# A nanobody against a bacterial YCII-related domain

The target, a bacterial YCII-related domain-containing protein, has this sequence: MKYVCLVYGEEKELHAMTAEGAAKLDADSLAYDRSLDQQGKLIIAQALQSVKTSKTVRRRKGKQLITDGPFAETKEQLLGFVMIEAKDLDEALDIAGEIPLAEIGTIEVRAIYNVPGS

The starting nanobody has this sequence: QVQLVESGGGLVQAGGSLRLSCAASGFTSGSNFDWWYRQAPGKEREWVAAIYGPFGIIWYADSVKGRFTISRDNAKNTVYLQMNSLKPEDTAVYYCNVQGYDESGEQEQYWGQGTQVTVSA

Modelled complex:
């Protein structure tokens, strides 16, 4: 069964890390992704660019409306995601809890709805 | 195969400027973490600037803060080091470093061959 692990954190806290600490966090995250992949549990993992580069798009009465920044302005912002194959939600939560950013951020786990024909 | 090619080194007078480039190719996957290191004769290699591309997070060593600027062009897979107000103490071989994966999927650090920067008094 497929789950998405949405990785949230404060970009300001990442900026406060030492370069060596941030590099270790990144290396640990990549190593964990590889471990999941070797177990056949990784579908895809991606970090996102800074929230400062984001745009929000809406369409109303045929008009495209574009604004700077994310739709939701919260203390923790979406930083990336990890899509996994797990047998159930309990396994998905165990996998999510070992994501290195779980130590300083928040992981939201949600089952993926399978659309027929995809 | 992974290749890192540094360029832009040379001889410059104190107070001058140089721009270093590191063009990366051959990655199958890897880190978005890029470093500039330097090594002066008889000294250990030290980092001077780093960039984490996903969030645009940048670090500088205290010795270069305010004088050096790191940047990245993702479309060219190239990292730059703009060096201003150069001092004789900045004389070193400058290396770029990227952490990534080799062809067999092993995690490795990749180093360029280095480019010499010499700052005359």

Residues are numbered sequentially along each chain, rather than by an antibody scheme. The site centres on a helical stretch of the target, where the small A19, A22 and A23 lead to the acidic D26 and then to L30 and R34. Beside it lie the target's L14 and H15 and its strand residues A47 and L79.

At the start, the nanobody's F33, W35, W47 and W59 cover the alanine-rich surface, and its Y52 hydrogen-bonds to target D26. Its P54, F55 and I57 reach the neighbouring strands and target L14, while Y101 rests on target L30 and R34.

All structures, and all verdicts on whether binding rises, falls or holds, come from computation rather than measurement. Each candidate carries mutations in the nanobody and is compared with the parent, the best design up to that point.

## 1. F33->I and W59->Y

Computed binding goes down sharply, and the candidate has no reliable pose. In the parent, F33 covers target A22 and A23, while W59 lies over target T18, A19 and A22 and hydrogen-bonds to the M17 backbone. Alanines leave room for broad rings, so smaller replacements probably cover this surface poorly.

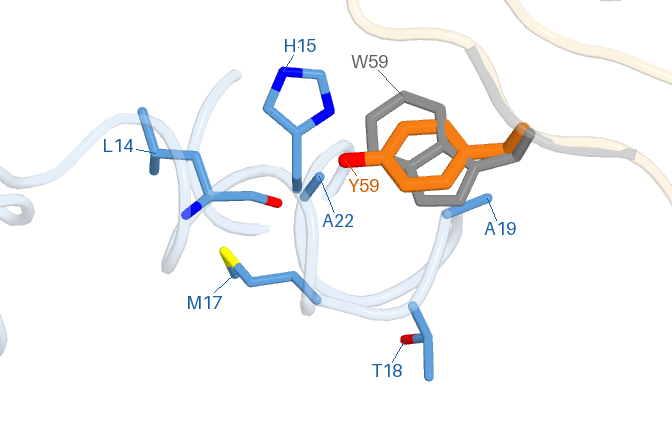
W59->Y laid onto the parent's pose near target M17, T18, A19 and A22, with the old side chain gray, the new one orange and the target blue. The close-ups each come from a single predicted structure, whose polar contacts are dashed; the text goes by what most predictions agree on, which may be fewer bonds.

## 2. P54->R and E106->G

This pair is predicted to be beneficial, and the candidate becomes the parent. R54 keeps proline's contact with target A47 but not its backbone hydrogen bonds to target Q49 and S50. G106 gives up a marginal contact with target R34. Elsewhere, W35 gains packing against target E20, and F55 leaves target L79. These shifts do not clearly explain the gain.

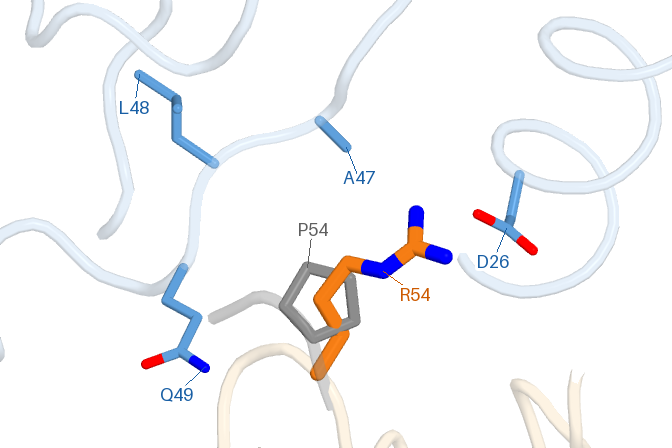
P54->R beside target A47, L48 and Q49.

## 3. F55->K and Y101->L

The candidate is predicted to bind far worse, and its placement is uncertain. The parent's F55 sits against target L14, Q49 and S50, where a flexible, charged lysine is probably a poor substitute for a ring. Leucine cannot make Y101's hydrogen bond to target D26, but the two effects are not separated here.

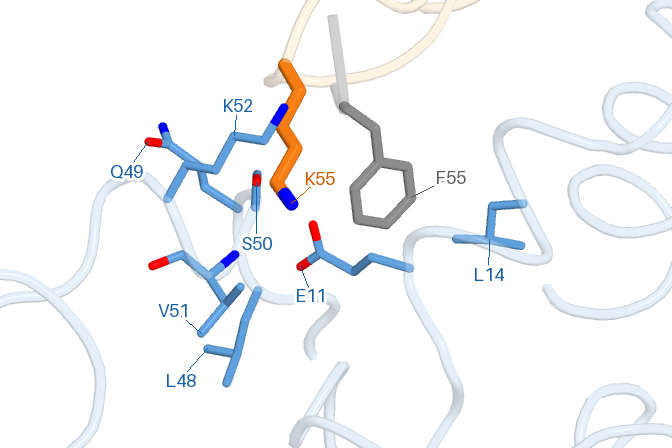
F55->K laid onto the parent's pose near target L14, Q49 and S50.

## 4. N32->D and R54->P

Predicted binding is weaker. N32 hydrogen-bonds to target D26 in the parent, whereas D32 puts one negative charge beside another. The restored proline regains a backbone bond to target S50, and F55 returns to target L79. Repulsion is a plausible cause, although the reversal at 54 may also contribute.

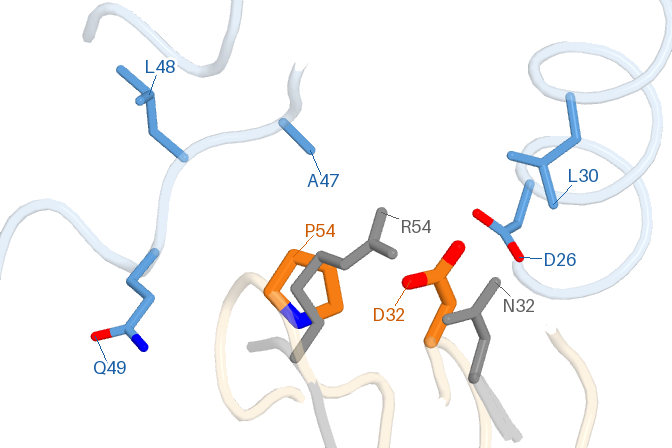
R54->P and N32->D with target D26, L30 and A47.

## 5. A50->F, Y52->V and I57->E

The calculation strongly disfavors this combination and finds no dependable pose. Valine cannot supply Y52's hydrogen bond to target D26, and glutamate puts a charge where I57 meets target L14 and H15. Phenylalanine also adds bulk where A50 only grazes target A19. Any of these could be responsible.

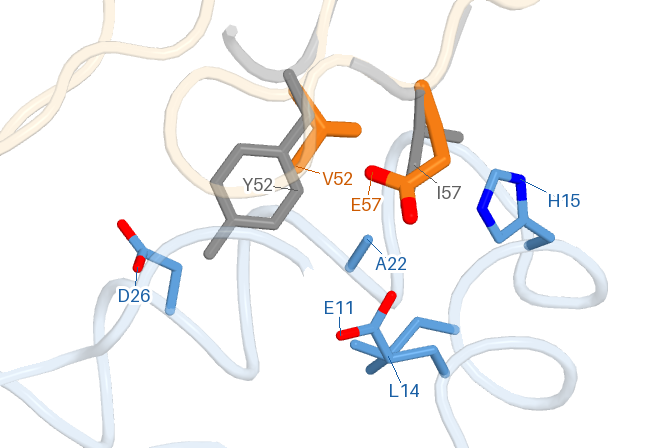
I57->E and Y52->V laid onto the parent's pose near target L14, H15 and D26.

## 6. N32->Y and I57->Q

These mutations are predicted to be deleterious. Y32 loses the bond to target D26 and finds no stable partner. Q57 hydrogen-bonds to the backbone of target H15 but leaves L14. R54 gains bonds to the backbone of target L48 and L79, yet these apparently do not repay the losses, which include packing by W35 and Y52.

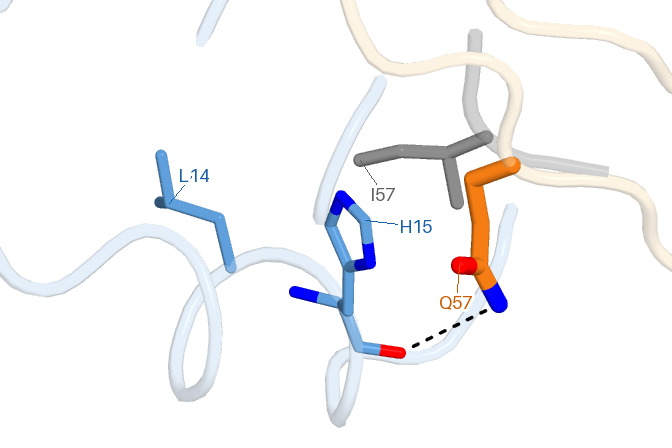
I57->Q beside target L14 and H15.

## 7. F55->T, Q99->W and G105->N

Predicted binding is much weaker, with no trustworthy pose. Threonine is probably too short to replace F55 against target L14. The other mutations enlarge residues that only brush the target helix, Q99 near A23, D26 and A27 and G105 near R34, so crowding is also possible.

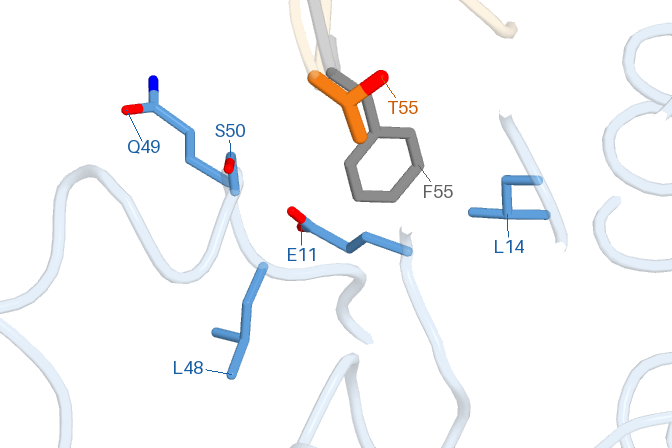
F55->T near target L14, Q49 and S50.

## 8. F55->W and Q99->I

The pair is predicted to be strongly deleterious, and the binding mode is unresolved. Tryptophan remains aromatic but may be too large for F55's place by target L14. Isoleucine, meanwhile, removes a polar group near target D26, so the ring alone cannot be blamed.

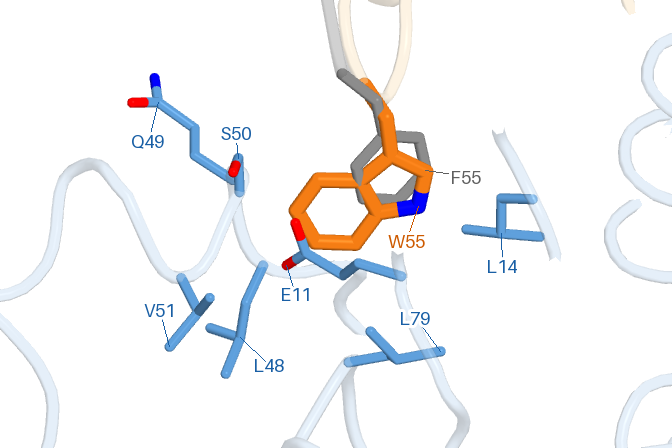
F55->W laid onto the parent's pose near target L14, S50 and L79.

## 9. Q99->E and Y101->W

This combination is predicted to be neutral, and the parent stays. W101 still packs against target L30 without tyrosine's hydrogen bond to D26, which suggests that this bond is dispensable. E99 retains only a slight contact with target A23.

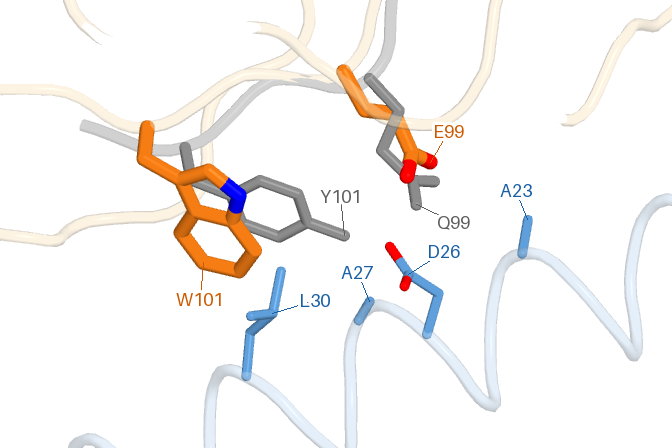
Y101->W and Q99->E with target A23, D26 and L30.

## 10. Y52->F and I57->N

Computed binding falls steeply, and no convincing pose emerges. Phenylalanine keeps Y52's ring but lacks the hydroxyl that can bond to target D26. Asparagine offers less hydrophobic surface than I57 to target L14. Both losses are plausible causes.

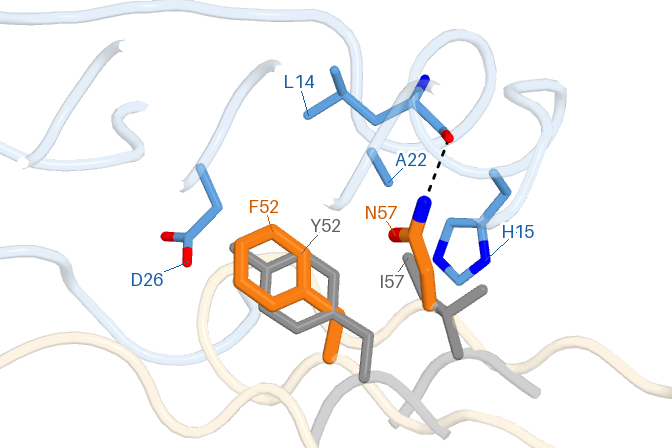
I57->N and Y52->F laid onto the parent's pose near target L14, H15 and D26.

## 11. I57->S, Q99->I and Q107->M

The candidate is predicted to bind much worse. S57 leaves target L14 and scarcely reaches H15, I99 has no lasting contact, and N32 loses target D26. M107 extends its packing from target A27 to L30, and R54 gains backbone partners, but the losses appear to dominate.

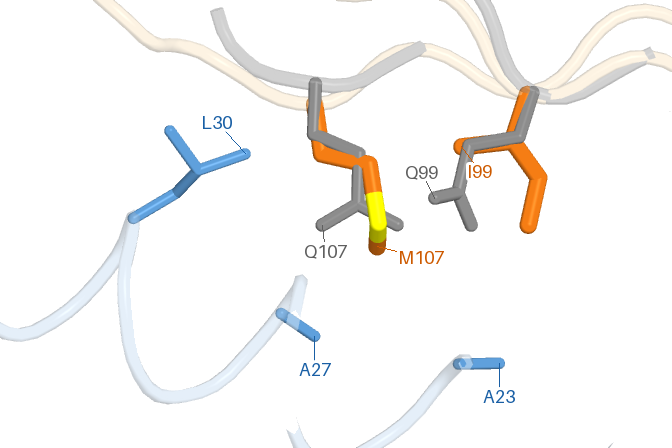
Q107->M and Q99->I near target A23, A27 and L30, with the parent laid onto the new pose.

## 12. R54->Y, Q99->I and Q107->W

These mutations are heavily disfavored by the calculation, which cannot place the candidate with confidence. Rigid rings replace flexible side chains against target A47 and A27 and may fit poorly. Q99->I also recurs from candidates 8 and 11, making it suspect, though it never appears alone.

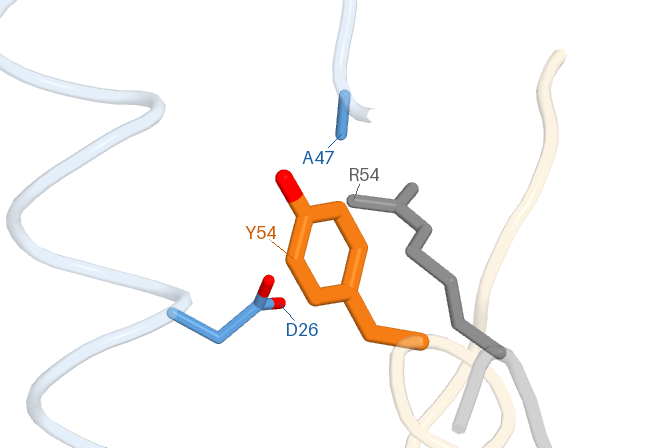
R54->Y laid onto the parent's pose near target D26 and A47.

## 13. F55->K, E103->S and G105->T

Predicted binding is far weaker, and the pose is undetermined. In the parent, E103 has no stable contact and G105 merely skims target R34. Losing F55's packing on target L14 is therefore the likeliest cause, in agreement with candidate 3.

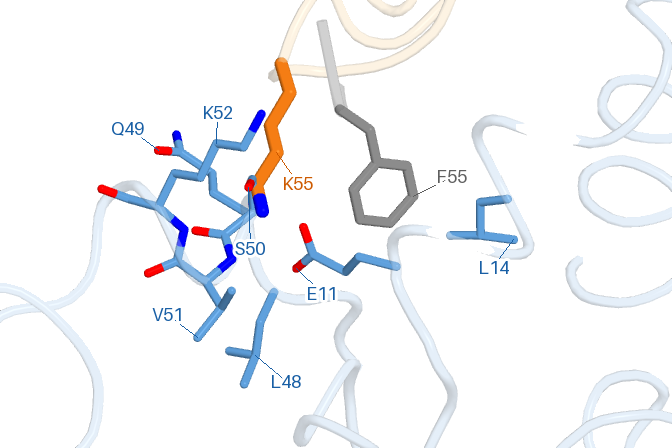
F55->K laid onto the parent's pose near target E11, L14 and S50.

## 14. E103->L and Q107->V

Computed binding goes up, and both mutations pass into the new parent. Where glutamine touched only target A27, V107 packs against A27, L30 and A31, a nonpolar patch suited to a compact hydrophobic residue. F33 also reaches target A19, although N32 loses its bond to target D26. L103 makes no stable contact, so valine is the more evident, but unproven, contributor.

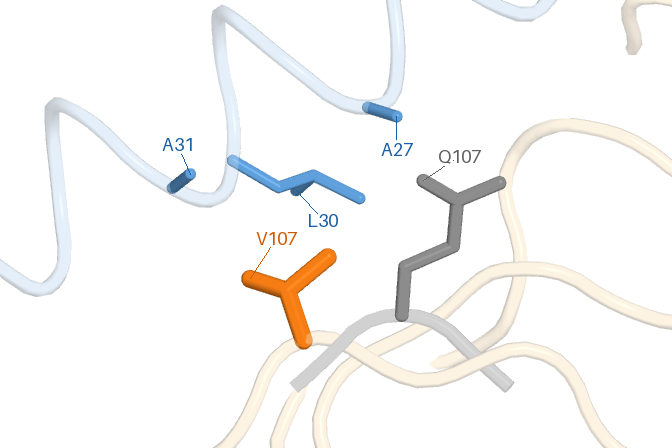
Q107->V against target A27, L30 and A31.

## 15. N32->W and W35->A

The candidate is predicted to bind far worse and lacks a credible pose. Alanine removes the large ring with which W35 covers target A19, E20 and A23, probably leaving a gap. Tryptophan at 32, previously in slight contact with target D26 and L30, may add crowding.

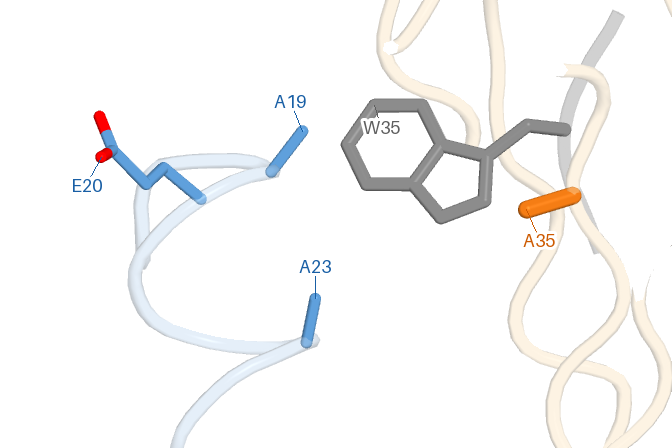
W35->A beside target A19, E20 and A23.

## 16. R54->Q and I57->T

Computed binding is essentially unchanged, so the parent is retained. Q54 hydrogen-bonds to the backbone of target L48 and L79, suggesting that a neutral donor can serve here. T57 gives up target L14 but hydrogen-bonds to H15, and F55 gains target E11. Gains and losses may cancel.

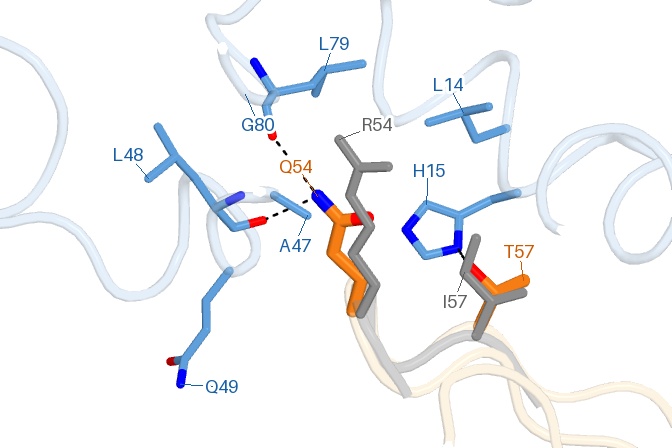
R54->Q and I57->T with target L14, H15, L48 and L79.

## 17. Q99->R, Y101->L and G105->T

This set is favored by the calculation and forms the new parent. L101 packs against target D26 and L30, where this parent's tyrosine only brushes R34. N32 regains target D26, R54 bonds to the backbone of target L48, and F55 reaches target E11.

There are costs: R99 loses glutamine's hydrogen bonds to target A23 and D26, T105 loses a backbone bond to target R34, and V107 leaves target L30. Better seating overall may explain the gain. The presence of L101 and T105 here strengthens the case against F55->K in candidates 3 and 13.

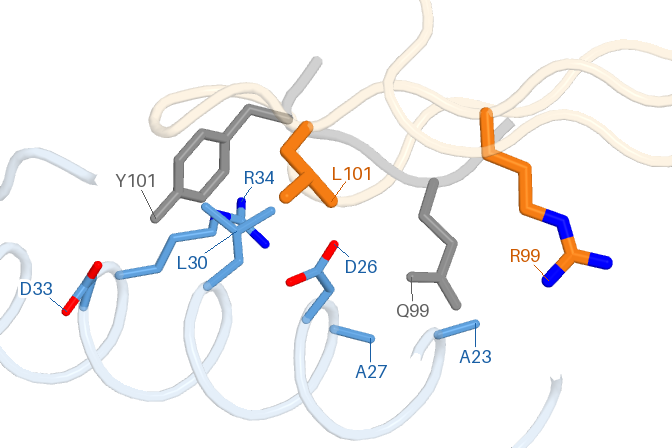
Q99->R and Y101->L with target A23, D26, L30 and R34.

## 18. I57->V and R99->D

Predicted binding is weaker. The shorter V57 keeps target H15 but no longer reaches L14. D99, like arginine, only grazes target A23. Lost packing may matter, as may negative charge near target D26, although the similar changes in candidates 9 and 16 are tolerated in other combinations.

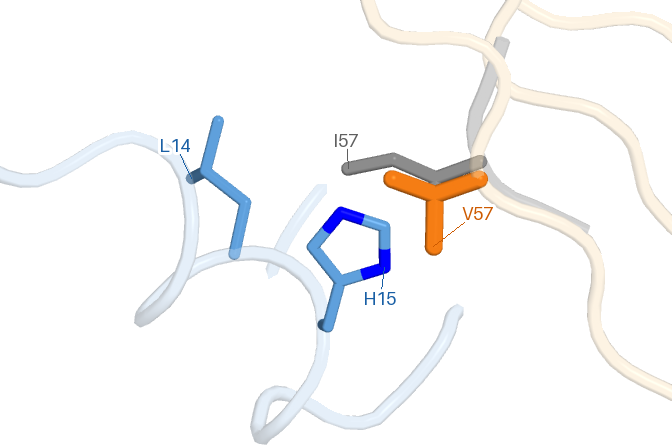
I57->V beside target L14 and H15.

## What the target asks of a binder

The best design is candidate 17, which carries P54->R, Q99->R, Y101->L, E103->L, G105->T, E106->G and Q107->V. It is predicted to bind far better than the start, and its modelled interface is moderately confident.

Its sequence is: QVQLVESGGGLVQAGGSLRLSCAASGFTSGSNFDWWYRQAPGKEREWVAAIYGRFGIIWYADSVKGRFTISRDNAKNTVYLQMNSLKPEDTAVYYCNVRGLDLSTGVEQYWGQGTQVTVSA

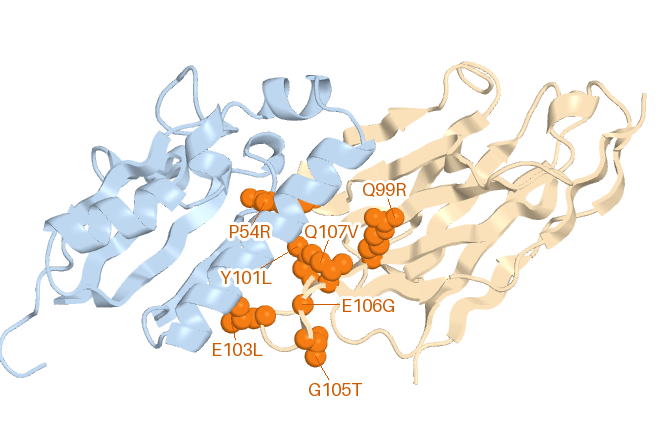
The final complex, with the target pale blue, the nanobody pale orange and the side chains that differ from the start as orange spheres.

The predictions favor keeping the nanobody's aromatic F33, W35, W47 and W59 over the target's A19 to A23 surface, and hydrogen-bond donors, N32 and Y52, facing target D26. They favor phenylalanine at 55 and isoleucine at 57 against target L14, with a long, flexible donor at 54 for the backbone of target L48 and L79.

In CDR3, aliphatic residues suit the final model: L101 lies on target D26 and L30, V107 on target A27, and L103 now reaches target D33, R34 and L42. The backbone at 103 and 104 hydrogen-bonds to target R34.

The predictions argue against shrinking the central aromatics, replacing F55, removing the Y52 hydroxyl, or placing an acid at 32 or a large hydrophobic residue at 99. Because every candidate combines mutations, these preferences remain inferences.